The target was bacterial uS7, a protein of the small ribosomal subunit. Its site spanned helices, strands and the C-terminal tail, with a largely nonpolar stretch bordered by basic side chains.

Target sequence: MPRKGPAPKRPLVNDPVYGSQLVTQLVNKVLLKGKKSLAERIVYGALEQARDKTGTDPVITLKRALDNVKPALEVRSRRVGGATYQVPVEVRPDRSTTLALRWLVGYSRQRREKTMIERLANEILDASNGLGASVKRREDTHKMAEANRAFAHYRW

Starting minibinder, 81 residues: EEIEILSHDELLQEVKEVIEENKEVLESNPKMKEVLDILQRILDILSADEIDDEELEFMSIVFTNLKKAVAIEKIRQALNQ

Co-folded model of the target and the binder:
Amino acid sequence: MPRKGPAPKRPLVNDPVYGSQLVTQLVNKVLLKGKKSLAERIVYGALEQARDKTGTDPVITLKRALDNVKPALEVRSRRVGGATYQVPVEVRPDRSTTLALRWLVGYSRQRREKTMIERLANEILDASNGLGASVKRREDTHKMAEANRAFAHYRW
Amino acid sequence: EEIEILSHDELLQEVKEVIEENKEVLESNPKMKEVLDILQRILDILSADEIDDEELEFMSIVFTNLKKAVAIEKIRQALNQ
């Protein structure tokens, strides 16, 4: 099934605790099966753990983490007439944020800590320091893009 | 050149097969070891990660080009014997 074009833009609201659109987006990404109270508990608990460990505003820590996780490059196919072309593209800011949040939450869930609060807090902290699986995923994405360029015409 | 966009499970299986079937070539020189490294990274992502259709397309493109490079290198090595 072909994917629809970009969805109509909705206004993002600030979260009620920190006044941050990023926190709202993080809650939405943690959200499972409409359980918003649980998602909020996880996110706010994780941000408070990050504050306790760093002494820093957790929104600043989250922003730092996301900046370290956001990919800059990807490769896409583009159809022109009957032909398909591979084009490297800079990732649009909204997609880079979407990917970064997805990776941050997804890799958090794979961590070995006992609670989702601890998992999310520790992934955010690691990413804010340039470490962790989410940052590795960004690095892998860039390495794949570079390899595609390097090997697209292997052996002329 | 045509890029076949595979399903998640199909791409996962194809990456595994290319690594297993071409182990000797992939370990034979620095360029092929670089290819192996990227194939392993794709395998790890597909094994553990939630990916969207655009990411799947991206990895399909990369895989297709790397698979072709391996095939070309196998021919080059056979002709140089």

The starting binder laid its second and third helices across target M144, F151 and Y154, while its acidic residues faced target R76, R95, R102 and R137. All structures and changes in binding were computed, with none measured experimentally. Each round mutated the current lead, initially the starting design, and mutations were carried forward only when predicted binding improved.

In round 1, V35->I pushed predicted binding basically nowhere. In binder helix 2, valine and isoleucine both rested against target F151, and the extra methyl group found no new partner.

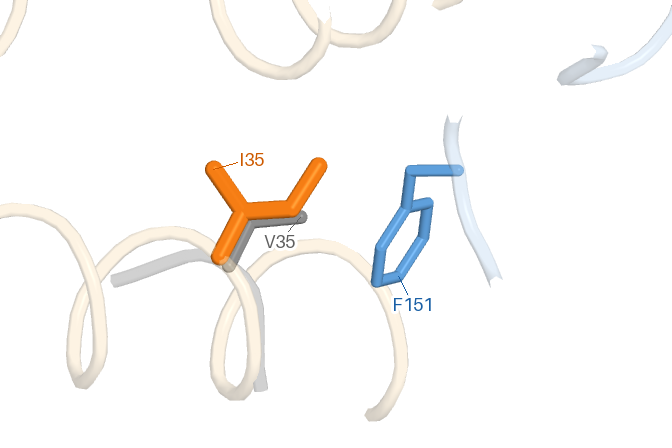
V35->I beside target F151, with the old side chain in gray, the new one in orange and target residues in blue. These views use one predicted model apiece and draw its polar contacts as dashes; the description keeps to bonds found in a majority of the models.

Round 2 evaluated I45->R + A69->R, which severely hurt predicted binding. Binder I45 in helix 2 had lain against target R137 and M144, and A69 in helix 3 against target F151 and Y154. The variant could not be placed reliably. Long, charged side chains may have suited these nonpolar contacts poorly, but neither mutation was tested alone.

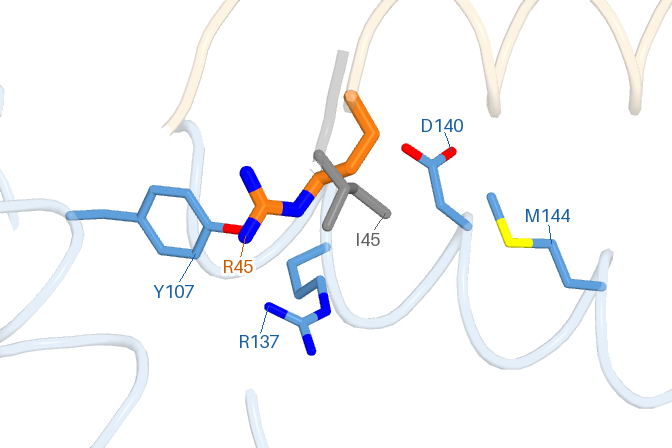
I45->R with target Y107, R137, D140 and M144.

In round 3, V35->W + D52->Q lowered predicted binding. The tryptophan kept the contact with target F151 and also reached Y154. In the binder loop before helix 3, glutamine still touched target R102 but lacked the aspartate's salt bridges to R95 and R102. Lost charge pairing was a plausible cause, although the bulk of the tryptophan could also have contributed.

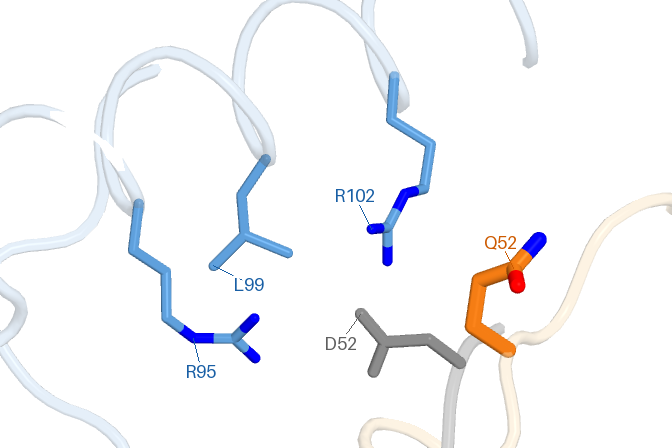
D52->Q with target R95, L99 and R102.

For E54->K, in round 4, binding was expected to hold. The glutamate in binder helix 3 had formed salt bridges with target R76 and R95, whereas lysine lay against R95, bringing like charges together. Tolerance of this reversal suggested that the original bridges contributed little net benefit.

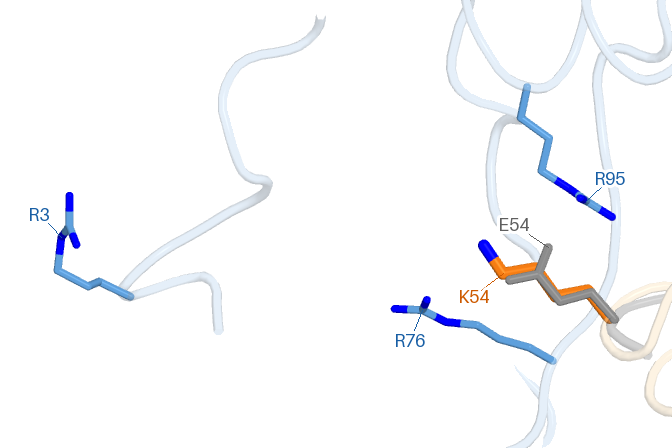
E54->K with target R3, R76 and R95.

Round 5, E55->R: predicted binding held steady versus the current lead. In binder helix 3, glutamate had touched target L99, paired with R102 and R137, and hydrogen-bonded to W103. Arginine instead made a hydrogen bond to target Y107 and a salt bridge to D140, despite lying against the positive R137. The new partners may have offset the loss of the old ones.

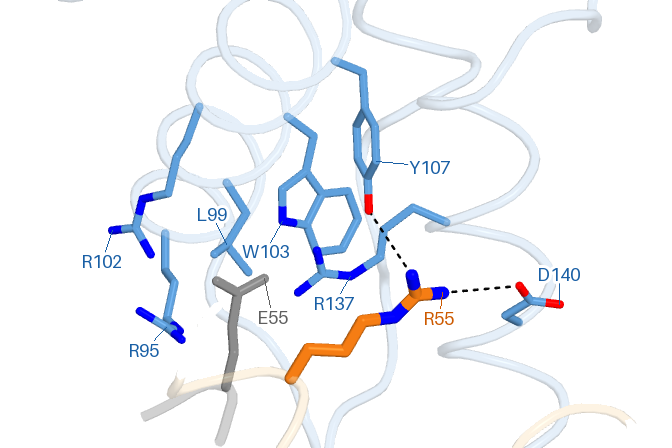
E55->R with target L99, R102, W103, Y107, R137 and D140.

In round 6, F58->K pushed predicted binding sharply downward. The phenylalanine in binder helix 3 had nestled among target E74, V75, T141, M144 and A145. Lysine retained contact with V75 and formed a salt bridge to E74, but gave up the other packing and approached target R95. An ion pair apparently could not replace a broad nonpolar ring in this pocket.

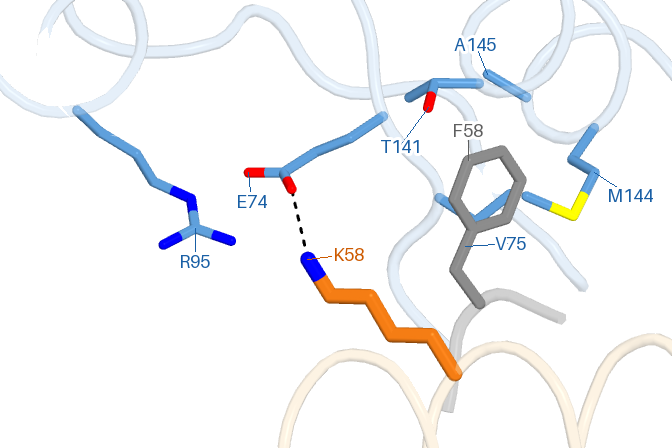
F58->K with target E74, V75, R95, T141, M144 and A145.

Binding was evaluated in round 7 for I3->S, which was predicted neither to help nor to hurt. The isoleucine, in the binder's N-terminal loop, had only grazed target Q86, and serine made no lasting contact. There was probably little to lose at this position.

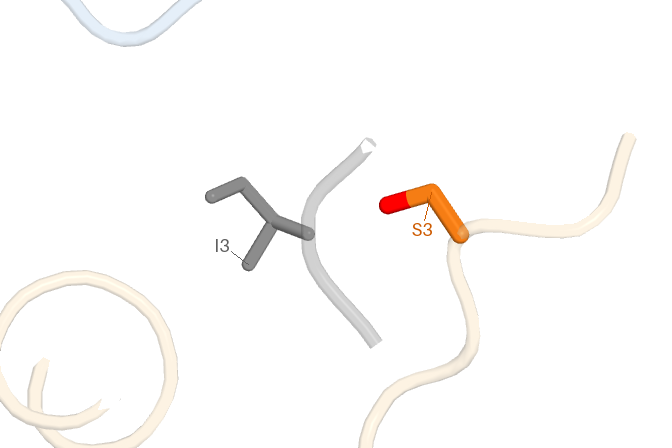
I3->S, with the old binder overlaid on the new pose and no target residue near enough to draw.

In round 8, V35->I + I45->T raised predicted binding, and the variant became the current lead. Within binder helix 2, I35 stayed on target F151, while the smaller, polar T45 kept target R137 and released M144. Elsewhere, binder E50 gained a salt bridge to target R102, and binder D44 gained one to target K136 while nearing the like-charged D140. Because V35->I alone had been neutral, the gain presumably came from the threonine or the combination, perhaps through these rearranged charge pairs.

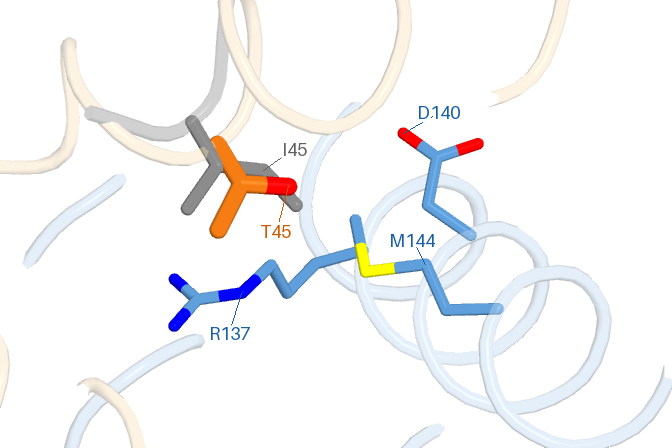
I45->T with target R137, D140 and M144.

For R41->W, in round 9, binding was expected to fall steeply. The arginine in binder helix 2 had formed a salt bridge with target D140 and lain against K143. No dependable bound arrangement emerged for the variant, so its contacts offered no explanation. A rigid, neutral ring may have been a poor substitute for a flexible cation in this charged patch.

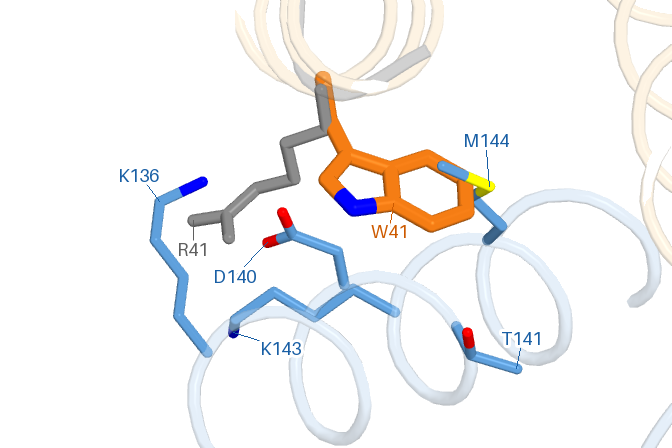
R41->W overlaid on the earlier design's pose, with target K136, D140, K143 and M144.

Round 10, E50->Y + F58->L: predicted binding deteriorated greatly versus the current lead. Binder loop residue E50 had paired with target K29 and R102, whereas tyrosine found no consistent partner. Leucine at binder position 58 still touched target V75 and M144 but no longer T141 or A145. An underfilled pocket would agree with the result for F58->K, although the lost salt bridges could have shared the cost.

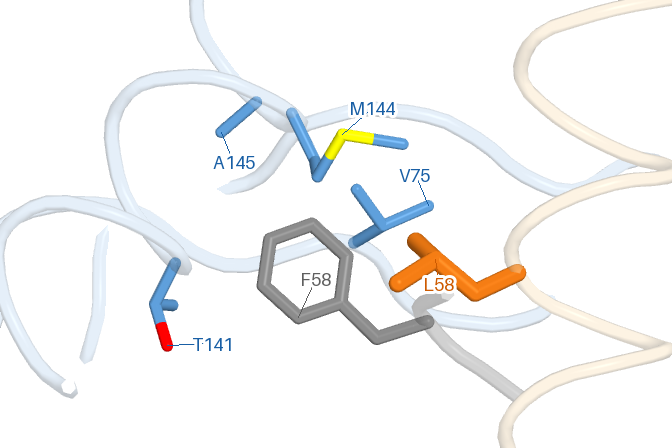
F58->L with target V75, T141, M144 and A145.

In round 11, E54->D + E73->T left predicted binding basically where it was. Early in binder helix 3, the shorter aspartate kept the salt bridge to target R76 and lost that to R95, again suggesting a permissive position. Farther along the helix, threonine preserved the glutamate's hydrogen bond to target Y154, an interaction that needed no charge.

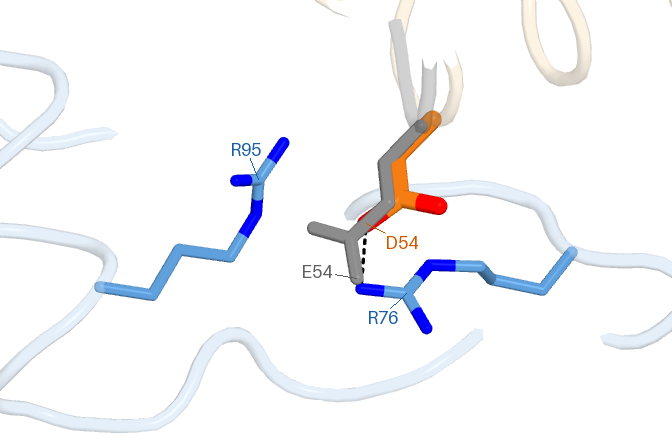
E54->D with target R76 and R95.

Round 12 evaluated K31->H + R41->Q, which badly hurt predicted binding. In binder helix 2, histidine retained the lysine's contact with target F151 and added W156. Glutamine still touched target D140 but could not form the arginine's salt bridge, and the bridges from binder D44 to target K136 and binder E50 to target K29 also disappeared. Together with round 9, this pointed toward a need for R41, without excluding an effect of the histidine.

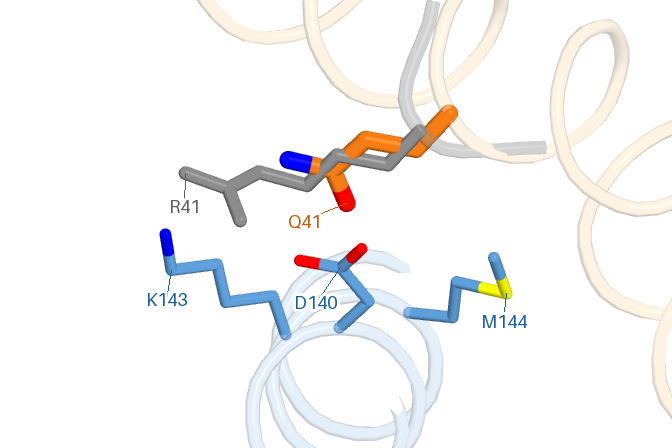
R41->Q with target D140, K143 and M144.

In round 13, D52->W lowered predicted binding. Tryptophan leaned on target R102 in place of the loop aspartate's salt bridges to R95 and R102, and nearby binder E50 lost its bridges to target K29 and R102. As in round 3, a neutral replacement seemed less suited to this arginine cluster than a small acid.

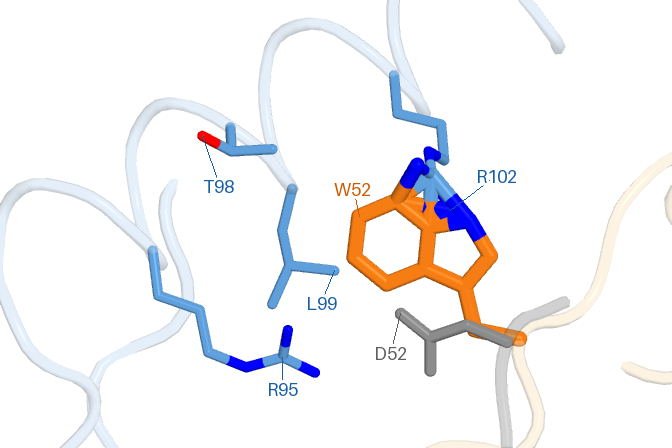
D52->W with target R95, T98, L99 and R102.

For I61->F + A69->G, in round 14, binding was expected to drop markedly. In binder helix 3, I61 had fitted against target V75, R76, S77 and Q86, and A69 against target Y154. The variant's position on the target was uncertain. Phenylalanine might have crowded the target strands, and glycine might have loosened the helix, but the two effects could not be separated.

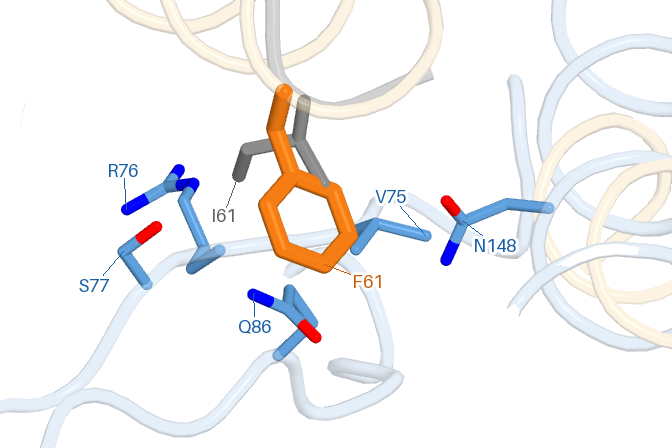
I61->F overlaid on the earlier design's pose, with target V75, R76, S77, Q86 and N148.

Round 15, K68->R: predicted binding stayed level with that of the current lead. The lysine in binder helix 3 had no persistent target contact, whereas arginine hydrogen-bonded to the backbone of target A152. Binder I72 meanwhile lost contact with target W156, which may have cancelled any benefit.

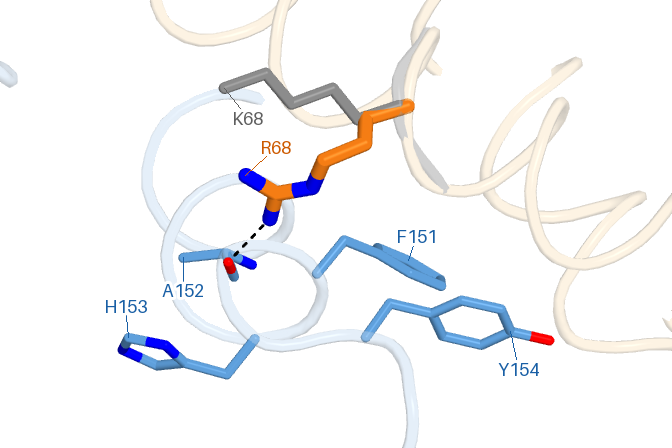
K68->R with target F151, A152, H153 and Y154.

In round 16, M32->F pushed predicted binding upward, and the variant became the current lead. Methionine in binder helix 2 had touched only target Y154, whereas phenylalanine engaged both F151 and Y154. A flat ring plausibly complemented this aromatic pair better than a flexible chain did. Other contacts shifted too: binder E34, for example, left target F151 and formed a salt bridge with target K143.

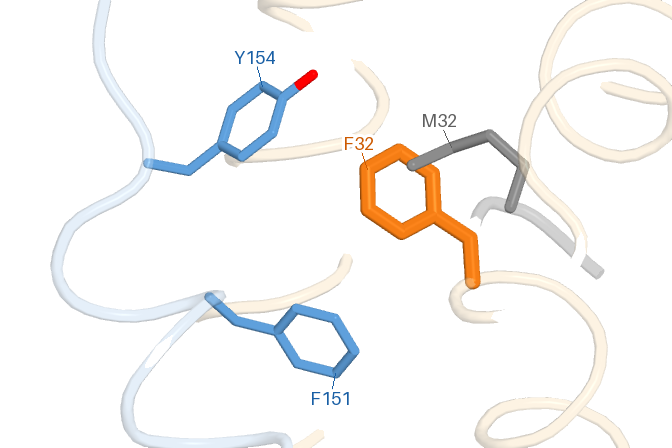
M32->F with target F151 and Y154, the old binder overlaid on the new pose.

Binding was evaluated in round 17 for R41->E + L66->R, which was predicted to hurt it severely. Binder R41 had paired with target D140, and L66 in helix 3 had rested on target F151. No trustworthy complex was obtained. Glutamate could have repelled D140, consistent with the earlier losses on replacing R41, while arginine at position 66 would have put a charge into a nonpolar contact.

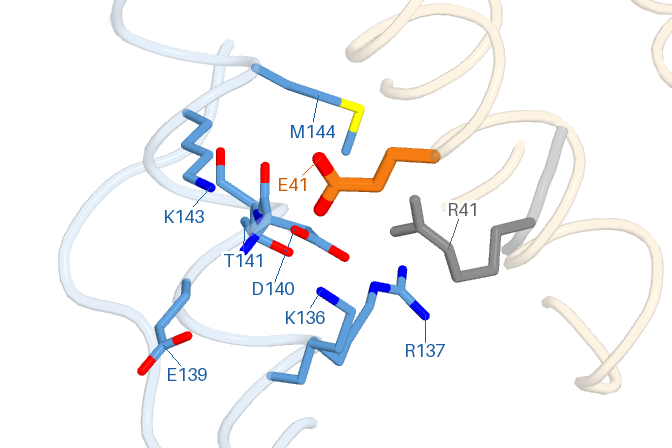
R41->E overlaid on the earlier design's pose, with target K136, R137, E139, D140 and K143.

In round 18, V62->L + A69->F greatly lowered predicted binding. In binder helix 3, V62 had sat against target M144 and N148, and A69 against target Y154. The variant had no well-defined placement. Both mutations added bulk while staying nonpolar, so crowding at one or both positions was a reasonable, unconfirmed explanation.

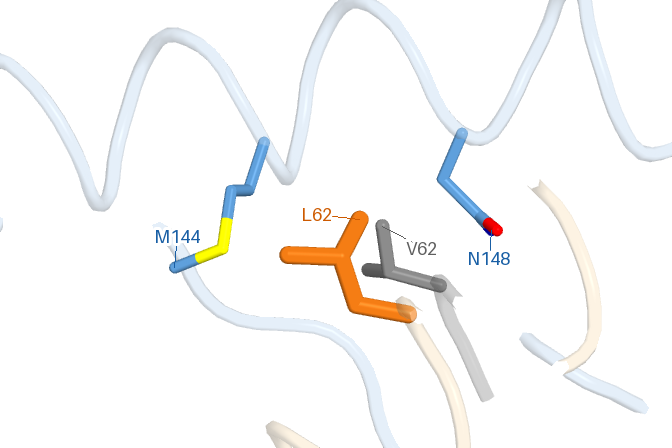
V62->L overlaid on the earlier design's pose, with target M144 and N148.

For L46->V, in round 19, binding was expected to hold. The leucine, in the loop after binder helix 2, had touched target G106 and Y107, and the shorter valine kept only Y107. Binder T45 also lost its contacts with target Y107 and Q110, suggesting that packing along this edge contributed modestly.

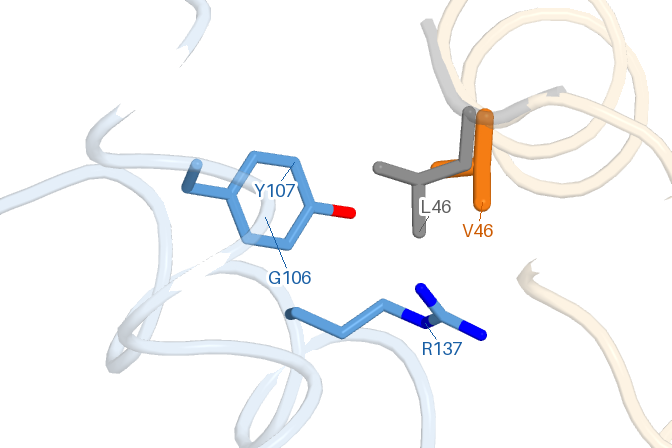
L46->V with target G106, Y107 and R137.

The best design overall was the lead from round 16, which carried M32->F + V35->I + I45->T. It was predicted to bind better than the starting design, and its interface was modelled with confidence.

Final sequence: EEIEILSHDELLQEVKEVIEENKEVLESNPKFKEILDILQRILDTLSADEIDDEELEFMSIVFTNLKKAVAIEKIRQALNQ

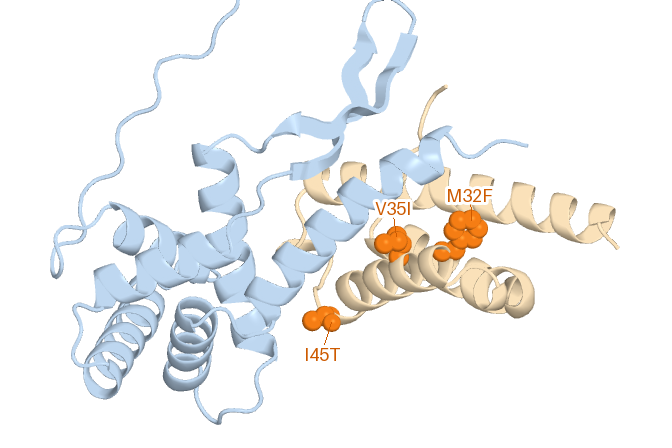
The whole final complex, with the target in pale blue, the binder in pale orange and side chains that differ from the start as orange spheres.

Against this target, the predictions favored a closely fitted nonpolar core flanked by particular charges. Single mutations gave the clearest support to four binder residues: F58 filling the pocket around target V75, T141, M144 and A145; F32 meeting target F151 and Y154; positive R41 opposite target D140; and acidic D52 beside target R95 and R102. Threonine at binder position 45 was favored in combination with isoleucine at 35. The results also supported keeping the aliphatic binder residues I61, V62, L66 and A69 at their original sizes, although that evidence came entirely from paired mutations.

Binder positions 3, 46, 54, 55, 68 and 73 tolerated the substitutions tried, including charge reversals at 54 and 55, so a modelled salt bridge alone did not mark a residue as essential. The predictions disfavored replacing F58 with a charged or smaller side chain, removing the charge of R41 or D52, and, more tentatively, adding bulk or charge to the nonpolar face of binder helix 3.